Design review of a minibinder against YhbY

The target was YhbY, a bacterial RNA-binding protein involved in ribosome assembly.

Target sequence: MSELTGKQKRFLRGLGNAIKATISVGKSGITDNTYLSVNNGFNTKELIKVKVQDGCDLDKKEVAEMISEGTQSQIVQIIGNNILLYKCHHEKPIITLPD

Starting binder: DRRVRRLKRRARRLLLAVIRFLVEQGMLGKLAQMNELWRRLRTVTSEEEARELIREIREFFREVIEEAAAQ

Predicted starting complex, target first:
């Protein structure tokens, strides 16, 4: 999977501002349900936001990397307690990235 | 501290490889067991600790490879 350019990340961050976090990571840490939920979300979307709750003692960058690796998605943004992830739909792309 | 940072980068890459393997094998139930290894990676401050963590990650990787082969 190709790495996103800085321009592409800025574009995706703009789209992400309107997206609500639909998946949370709490004090249990990352679970198999975390990966399943993110993968299910990517079935219909290319951009997903994950919230790291206050009770989670994992580092937010590490949470982002674990999820990115486990779902084969790319980290667009880590800000506050939110992680924005991107995964391209190769057959029928939804989002058109800038060059 | 330079050697510790290098060993921690190696441990990190190994952990990510285990995640990829588990996903490829459909062994998602094992992913949660990695939370403790990630927490330990965060707290490592010595070469001895880093090398011990790497050994434990390799042992876990070997165990899941053997489990995958038994499927």
């Amino acid at each position: 999977m190709s790495e996103l350019t800085g321009k592409q990340k800025r574009f995706l961050r703009g789209l992400g501002n309107a997206i609500k976090a639909t998946i949370s990571v709490g004090k249990s840490g990352i679970t198999d349900n975390t990966y399943l939920s993110v993968n299910n979300g990517f079935n219909t979307k290319e951009l997903i936001k994950v919230k790291v709750q206050d009770g989670c003692d994992l580092d937010k960058k590490e949470v982002a990397e674990m999820i990115s690796e486990g779902t084969q998605s790319q980290i667009v943004q880590i800000i506050g307690n939110n992680i924005l992830l991107y995964k391209c739909h190769h057959e029928k792309p939804i989002i058109t990235l800038p060059d | 501290d330079r050697r510790v940072r290098r060993l921690k980068r190696r441990a990190r890459r190994l952990l990510l490889a285990v995640i990829r393997f588990l996903v490829e094998q459909g062994m998602l139930g094992k992913l949660a067991q990695m939370n403790e290894l990630w927490r330990r990676l965060r707290t490592v401050t010595s070469e001895e600790e880093a090398r011990e963590l790497i050994r434990e990650i390799r042992e876990f990787f070997r165990e899941v490879i053997e489990e995958a082969a038994a499927q």

The starting design was a 71-residue minibinder with three helices, and it had no reliably modelled position on the target. All structures and binding outcomes here were computed, and none was measured. Mutations always refer to the binder, and each design was built on, and compared with, the current lead.

Design 1. E66→R reversed a charge in helix 3, where the glutamate had no assignable partner. Predicted binding was weaker than for the starting design, which remained the lead. The variant also lacked a dependable pose, so contacts could not explain the drop.

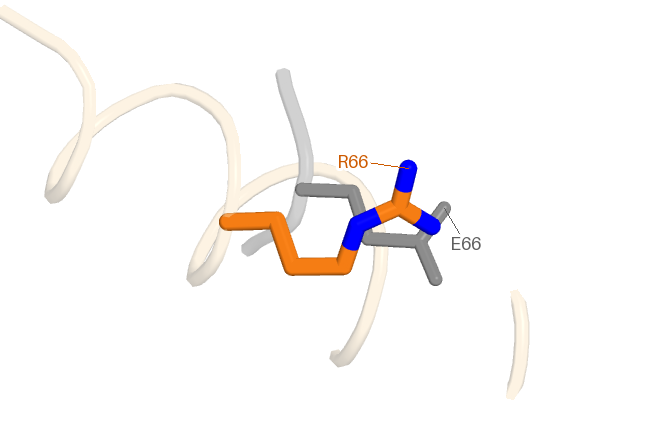
E66→R with no target residue near enough to draw; close-ups show old side chains in gray, new ones in orange and target residues in blue. Each close-up shows one of several predicted models, with close polar atoms joined by dashes; a bond that most other predictions lack is treated as absent in the text.

Design 2. L37→Y/W38→M changed two neighbors in helix 2, neither with known contacts. The binder was predicted to interact more strongly and became the current lead. M38 packed against target L58, E62 and M66, while Y37 found no consistent partner. Flexible methionine may have fitted this partly nonpolar patch better than a rigid indole, though the two mutations were not separated.

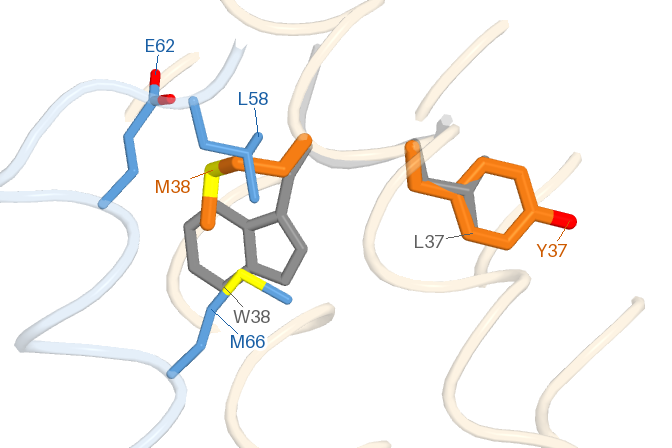
L37→Y/W38→M, with target L58, E62 and M66.

Design 3. E24→Q/L28→F altered a helix 1 residue that grazed target Q72 and a loop residue that rested on target D32 and L36. The pair was computed to be beneficial and was carried forward. Both new residues kept the same partners, leaving the gain unexplained, although removing a negative charge might have helped near an acidic surface.

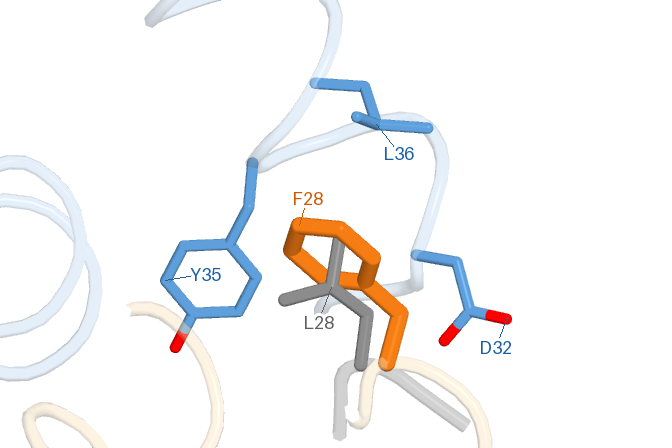
L28→F, with target D32, Y35 and L36.

Design 4. R12→K/L16→M changed helix 1, where R12 formed a salt bridge with target E65 and L16 lay against target E65, M66 and E69. The modelled binder gripped less tightly, and the lead stood. K12 kept the bridge and M16 kept the packing partners, so the contacts offered no clear cause.

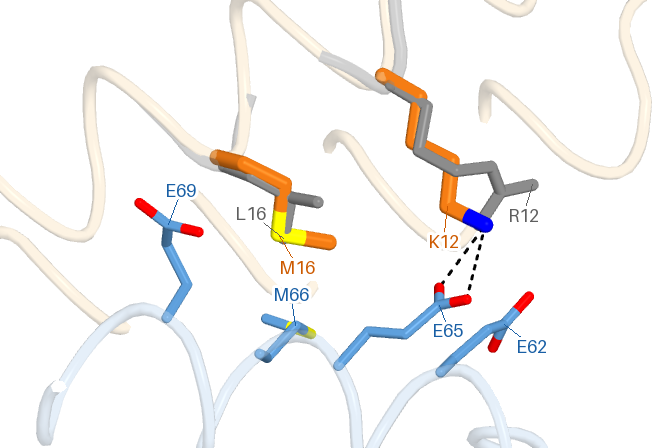
R12→K/L16→M, with target E62, E65, M66 and E69.

Design 5. R12→S/G29→M replaced the arginine paired with target E65 and a loop glycine that had no regular partner. The change was predicted to be strongly destabilizing for binding and was dropped. The binder could no longer be placed reliably. Serine could not supply the charge pair, and methionine may have restricted a loop that needed glycine's freedom.

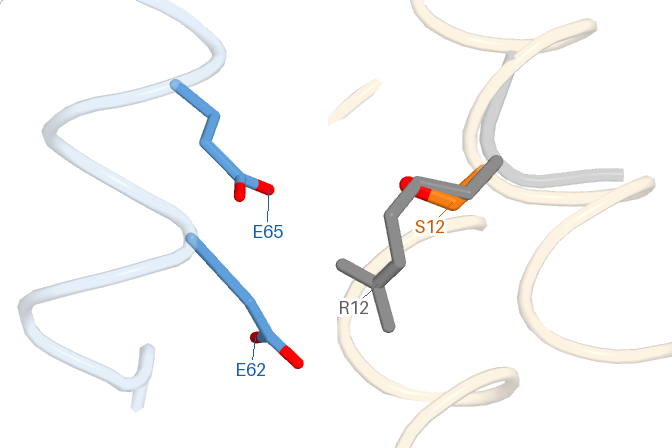
R12→S, with target E62 and E65.

Design 6. R20→Q/M34→V replaced a helix 1 arginine that packed and paired with target E69, and a helix 2 methionine that brushed target M66. Predicted binding fell far below that of the current lead. No dependable pose remained. Losing the salt bridge was a plausible cause, but β-branched valine might also have unsettled helix 2.

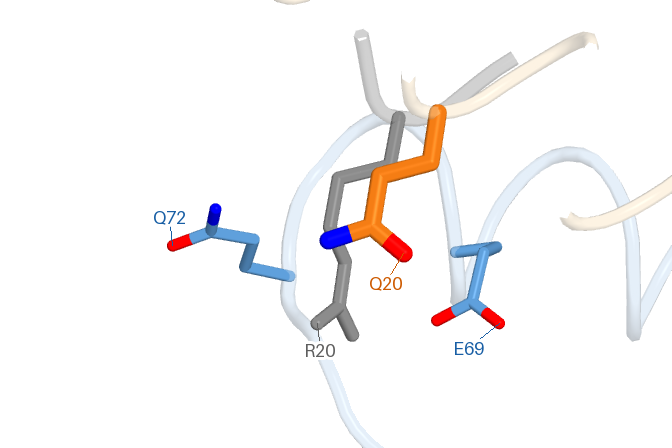
R20→Q, with target E69 and Q72.

Design 7. R12→K/L31→F changed the partner of target E65 and a helix 2 leucine that rested on target Y35. The modelled interaction was much stronger, and this design took the lead. F31 spread across target T31, D32 and Y35, and the backbone of binder G29 gained a hydrogen bond to target D32. K12 packed and paired with target E65, despite lying near the like-charged target K61. Since lysine had also appeared in the weaker design 4, the broader aromatic contact was the likelier source of the gain, though it was not tested alone.

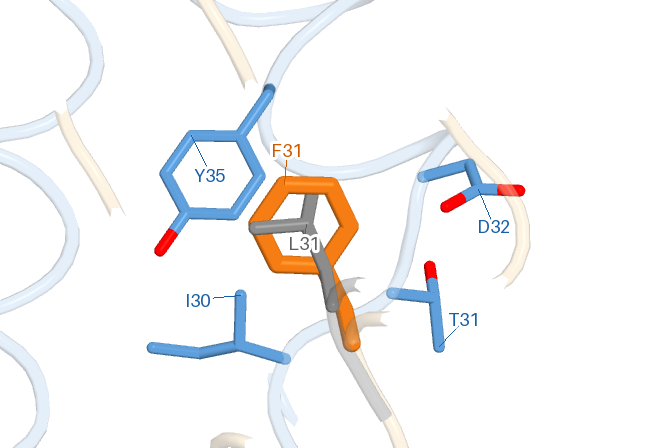
L31→F, with target I30, T31, D32 and Y35.

Design 8. I19→V/R20→A shortened two helix 1 residues. I19 had packed on target Y35 and M66, while R20 had lain against target E69 and Q72 and paired with the former. The mutations were predicted to be highly detrimental and were not kept. V19 retained its partners, but A20 only skimmed target E69. Elsewhere, binder G29 lost its hydrogen bond, F31 left target T31, and N35 traded packing on target I30 for a bond to the target S28 backbone. Binder R39 reached target L58. The shorter side chains may have let the whole binder shift.

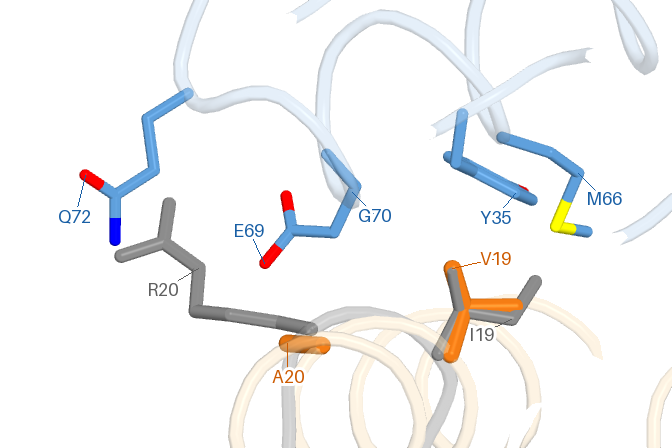
I19→V/R20→A, with target Y35, M66, E69, G70 and Q72.

Design 9. F28→V shrank the loop residue that lay against target D32 and L36. The valine form was predicted to grip more tightly and became the current lead. V28 touched only target D32, so this single mutation helped despite losing a contact. A compact side chain may have let the loop settle more comfortably.

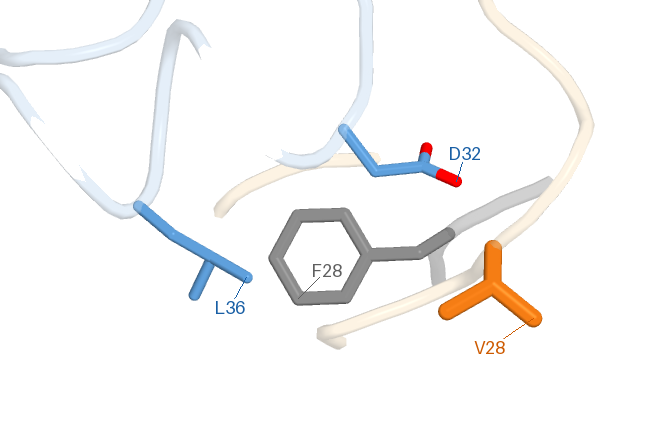
F28→V, with target D32 and L36.

Design 10. M34→K/R42→N changed two helix 2 residues. M34 had lightly touched target M66, while R42 had bonded to the target D57 backbone and formed salt bridges with target D59 and E62. The computed effect on binding was severely destabilizing, and the lead was retained. The pose became uncertain. Short, neutral asparagine probably could not replace arginine in this acidic cluster, although K34 may have contributed.

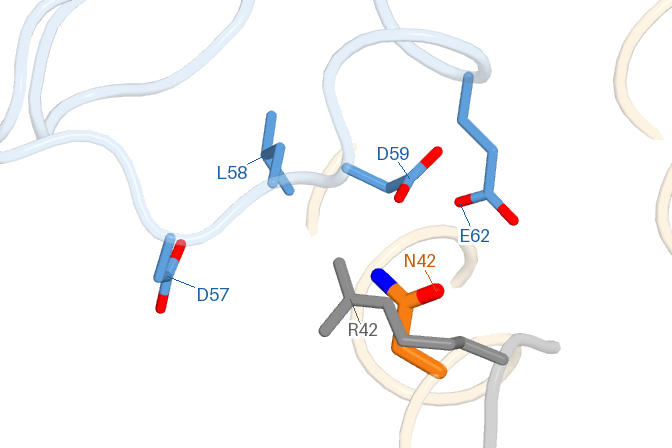
R42→N, with target D57, L58, D59 and E62.

Design 11. F31→K/M38→R put positive charges into helix 2, where F31 had covered target T31, D32 and Y35, and M38 had met target L58, E62 and M66. Binding appeared far weaker in the prediction, so the pair was discarded. No reliable placement emerged. Despite the nearby acids, these sites seemed to need nonpolar packing more than charge.

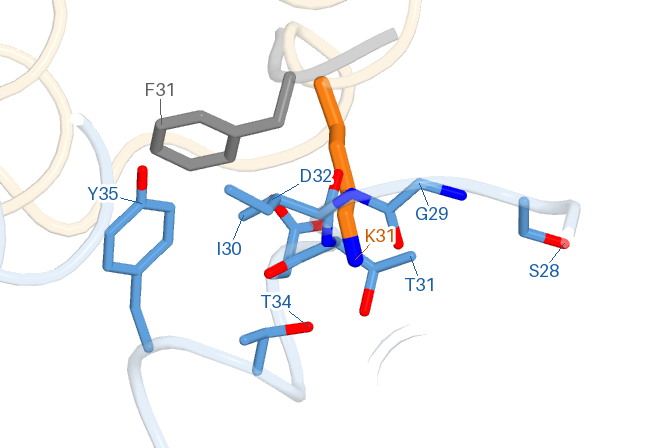
F31→K laid onto the earlier design's pose, with target S28, G29, I30, T31, D32, T34 and Y35.

Design 12. V23→N/V28→A replaced a helix 1 valine resting on target Y35 and G70, and the loop valine touching target D32. The predicted interaction was much weaker than that of the current lead. N23 kept its partners and added a hydrogen bond to the target G70 backbone, but A28 hardly reached target D32, and binder R42 lost its bridge to target D59. The new bond may not have repaid the cost of burying an amide and thinning the loop contact.

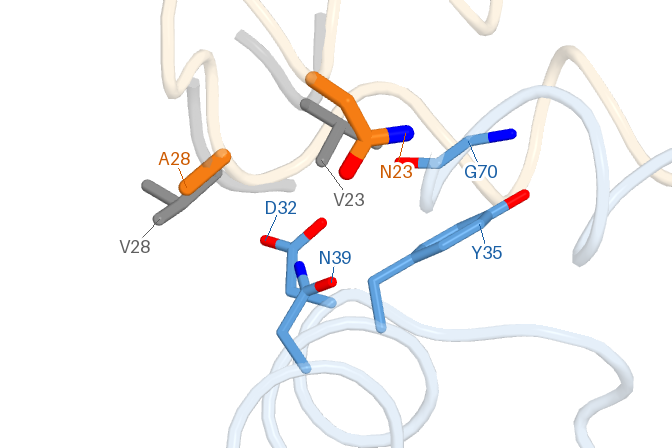
V23→N/V28→A, with target D32, Y35, N39 and G70.

Design 13. R20→E/N35→F reversed the charge facing target E69 and replaced a helix 2 asparagine. N35 had nestled against target G29, I30 and L58 and bonded to the target I30 backbone. The pair was computed to be very harmful and was rejected. The binder had no dependable pose. Glutamate would be expected to repel target E69, while phenylalanine added bulk and could not make the hydrogen bond.

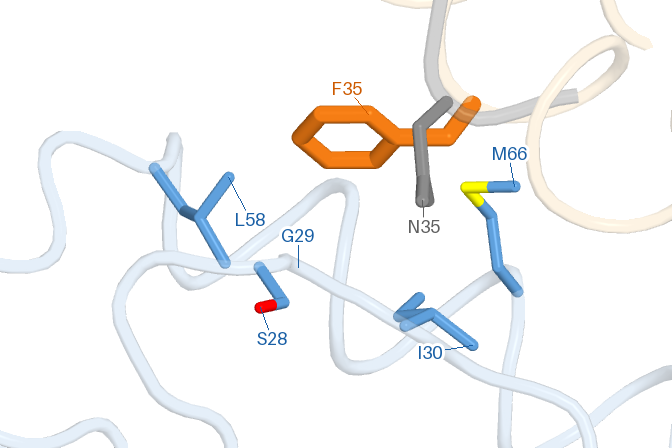
N35→F, with target S28, G29, I30, L58 and M66.

Design 14. R20→A/N35→Q removed the same salt bridge and lengthened the amide bonded to target I30. The modelled grip was far looser, leaving the lead unchanged. Q35 preserved the asparagine's contacts, whereas A20 merely brushed target E69, G70 and Q72. Binder F31 lost target T31, and R42 lost its bridge to target D59. As in design 8, suspicion fell on the missing arginine, though the longer amide might also have displaced helix 2.

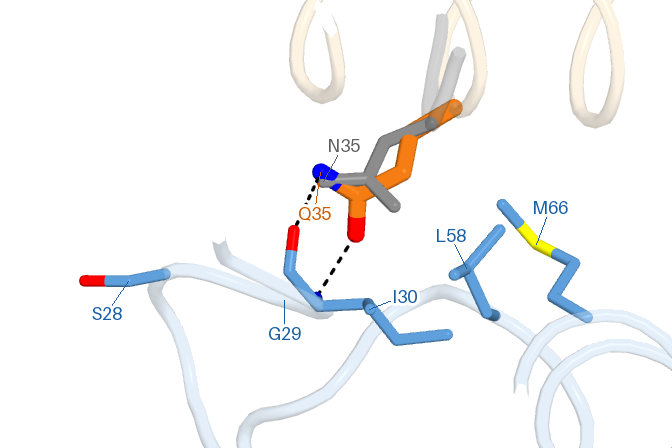
N35→Q, with target S28, G29, I30, L58 and M66.

Design 15. F31→L/R42→F restored the leucine beside target T31, D32 and Y35 and replaced the arginine held by target D57, D59 and E62. The change was predicted to destabilize binding greatly and was not adopted. L31 reached only target Y35, and the hydrogen bond from binder G29 disappeared, consistent with F31 supporting it. F42 lay against target D59 and E62 but could not pair with their charges. Both ends of the helix 2 contact had probably weakened.

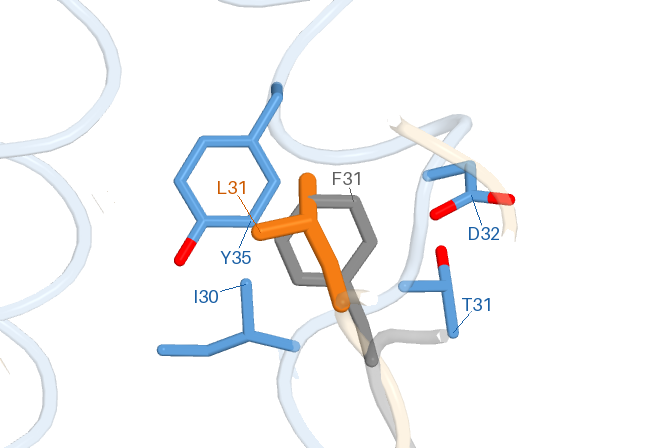
F31→L, with target I30, T31, D32 and Y35.

Design 16. K12→E/L16→I changed the lysine paired with target E65 and the leucine resting on target E65, M66 and E69. Predicted binding was far below that of the current lead. The variant could not be positioned with confidence. Repulsion between E12 and target E65 was a likely factor, and isoleucine's branching may have spoiled the neighboring fit.

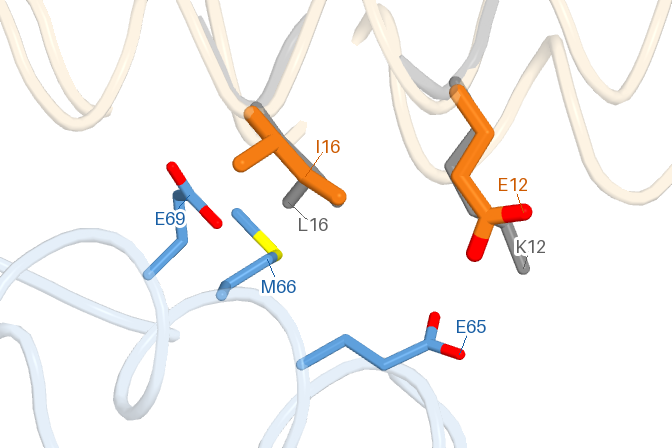
K12→E/L16→I laid onto the earlier design's pose, with target E65, M66 and E69.

Design 17. M38→V/R42→Y replaced the methionine on target L58, E62 and M66 and the arginine in the acidic cluster. The computed interaction was much weaker, and the lead held. V38 kept its partners, but Y42 only packed against target D59. Binder K12 gained a bridge to target E62 and R39 met target L58, while K12, L16 and N35 lost packing on target E65, M66 and I30, respectively. This rearrangement apparently could not make up for the arginine's bonds.

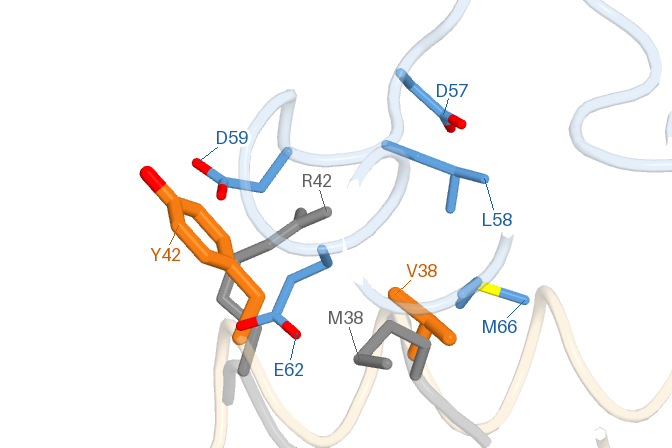
M38→V/R42→Y, with target D57, L58, D59, E62 and M66.

Design 18. L16→Y/V28→R enlarged the leucine on target E65, M66 and E69 and the valine on target D32. The pair was predicted to be detrimental and was set aside. Y16 kept its partners and added a hydrogen bond to target E65, but R28 only grazed target D32, forming no salt bridge. Binder K12 lost packing on target E65, R20 left target Q72, and R42 lost its bridge to target D59. The extra bulk may have eased the binder away.

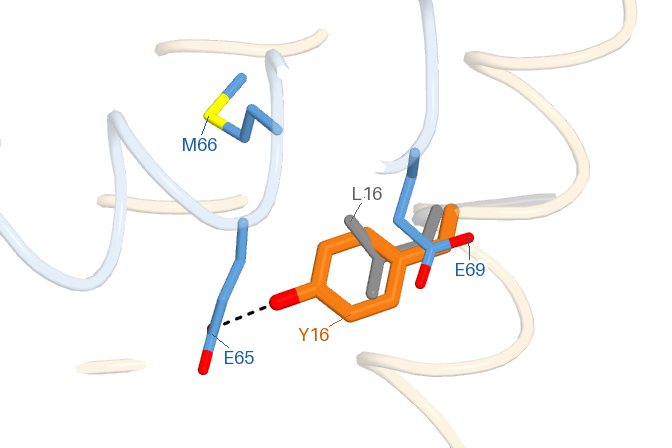
L16→Y, with target E65, M66 and E69.

Design 19. K30→I replaced a helix 2 lysine that just reached target D32. The modelled binder gripped far less tightly, and the mutation was not kept. I30 had no consistent partner, and binder R42 lost its bridge to target D59. So slight an original contact did not explain so large a drop, although lost electrostatic attraction or poorer helix formation could have contributed.

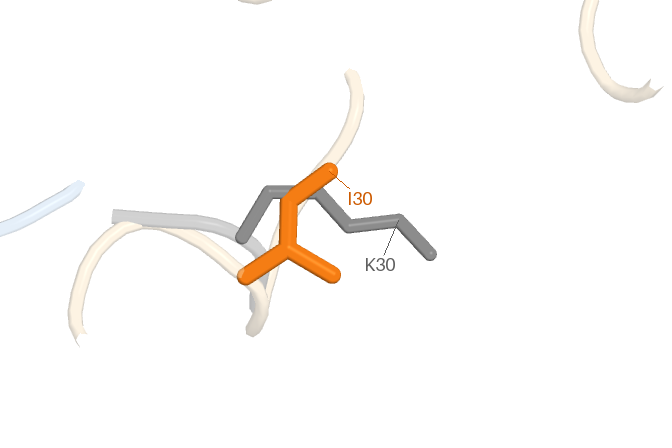
K30→I, with no target residue near enough to draw.

The best overall was design 9, carrying R12→K/E24→Q/L28→V/L31→F/L37→Y/W38→M relative to the start. It had a confidently modelled interface and far stronger predicted binding than the starting design.

Final binder: DRRVRRLKRRAKRLLLAVIRFLVQQGMVGKFAQMNEYMRRLRTVTSEEEARELIREIREFFREVIEEAAAQ

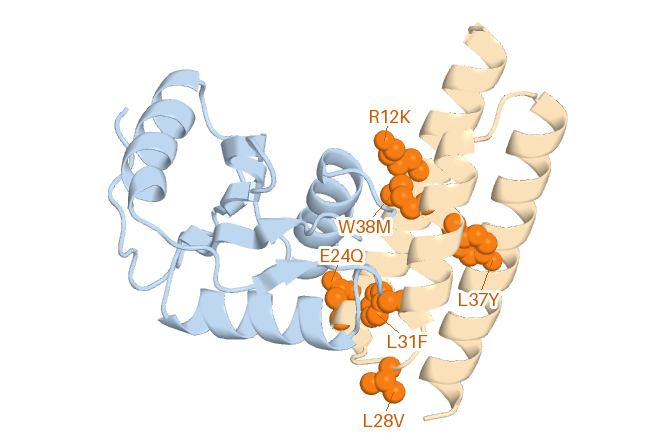
The final complex, with the target in pale blue, the binder in pale orange and side chains that differ from the start as orange spheres.

The predictions favored nonpolar packing around target Y35, L58 and M66, flanked by positive charges facing the target's acids. On the binder, that meant lysine or arginine at 12 for target E65, R20 for target E69, and R42 for target D59, E62 and the D57 backbone. L16, I19 and V23 supplied the packing from helix 1. Helix 2 did best with aromatic F31 over target T31, D32 and Y35, the small amide of N35 at the target I30 backbone, and flexible M38 on target L58 and M66, with R39 resting on target D57. Near target D32, the models preferred compact V28, G29 with its backbone hydrogen bond, and K30.

The predictions argued against neutral or acidic residues at binder positions 12, 20 and 42, charges at 31 and 38, isoleucine at 30, and hydrogen bonds added at the expense of fit elsewhere. Most of these preferences were inferred from paired mutations, and among the changes at the interface only F28→V and K30→I were tested alone.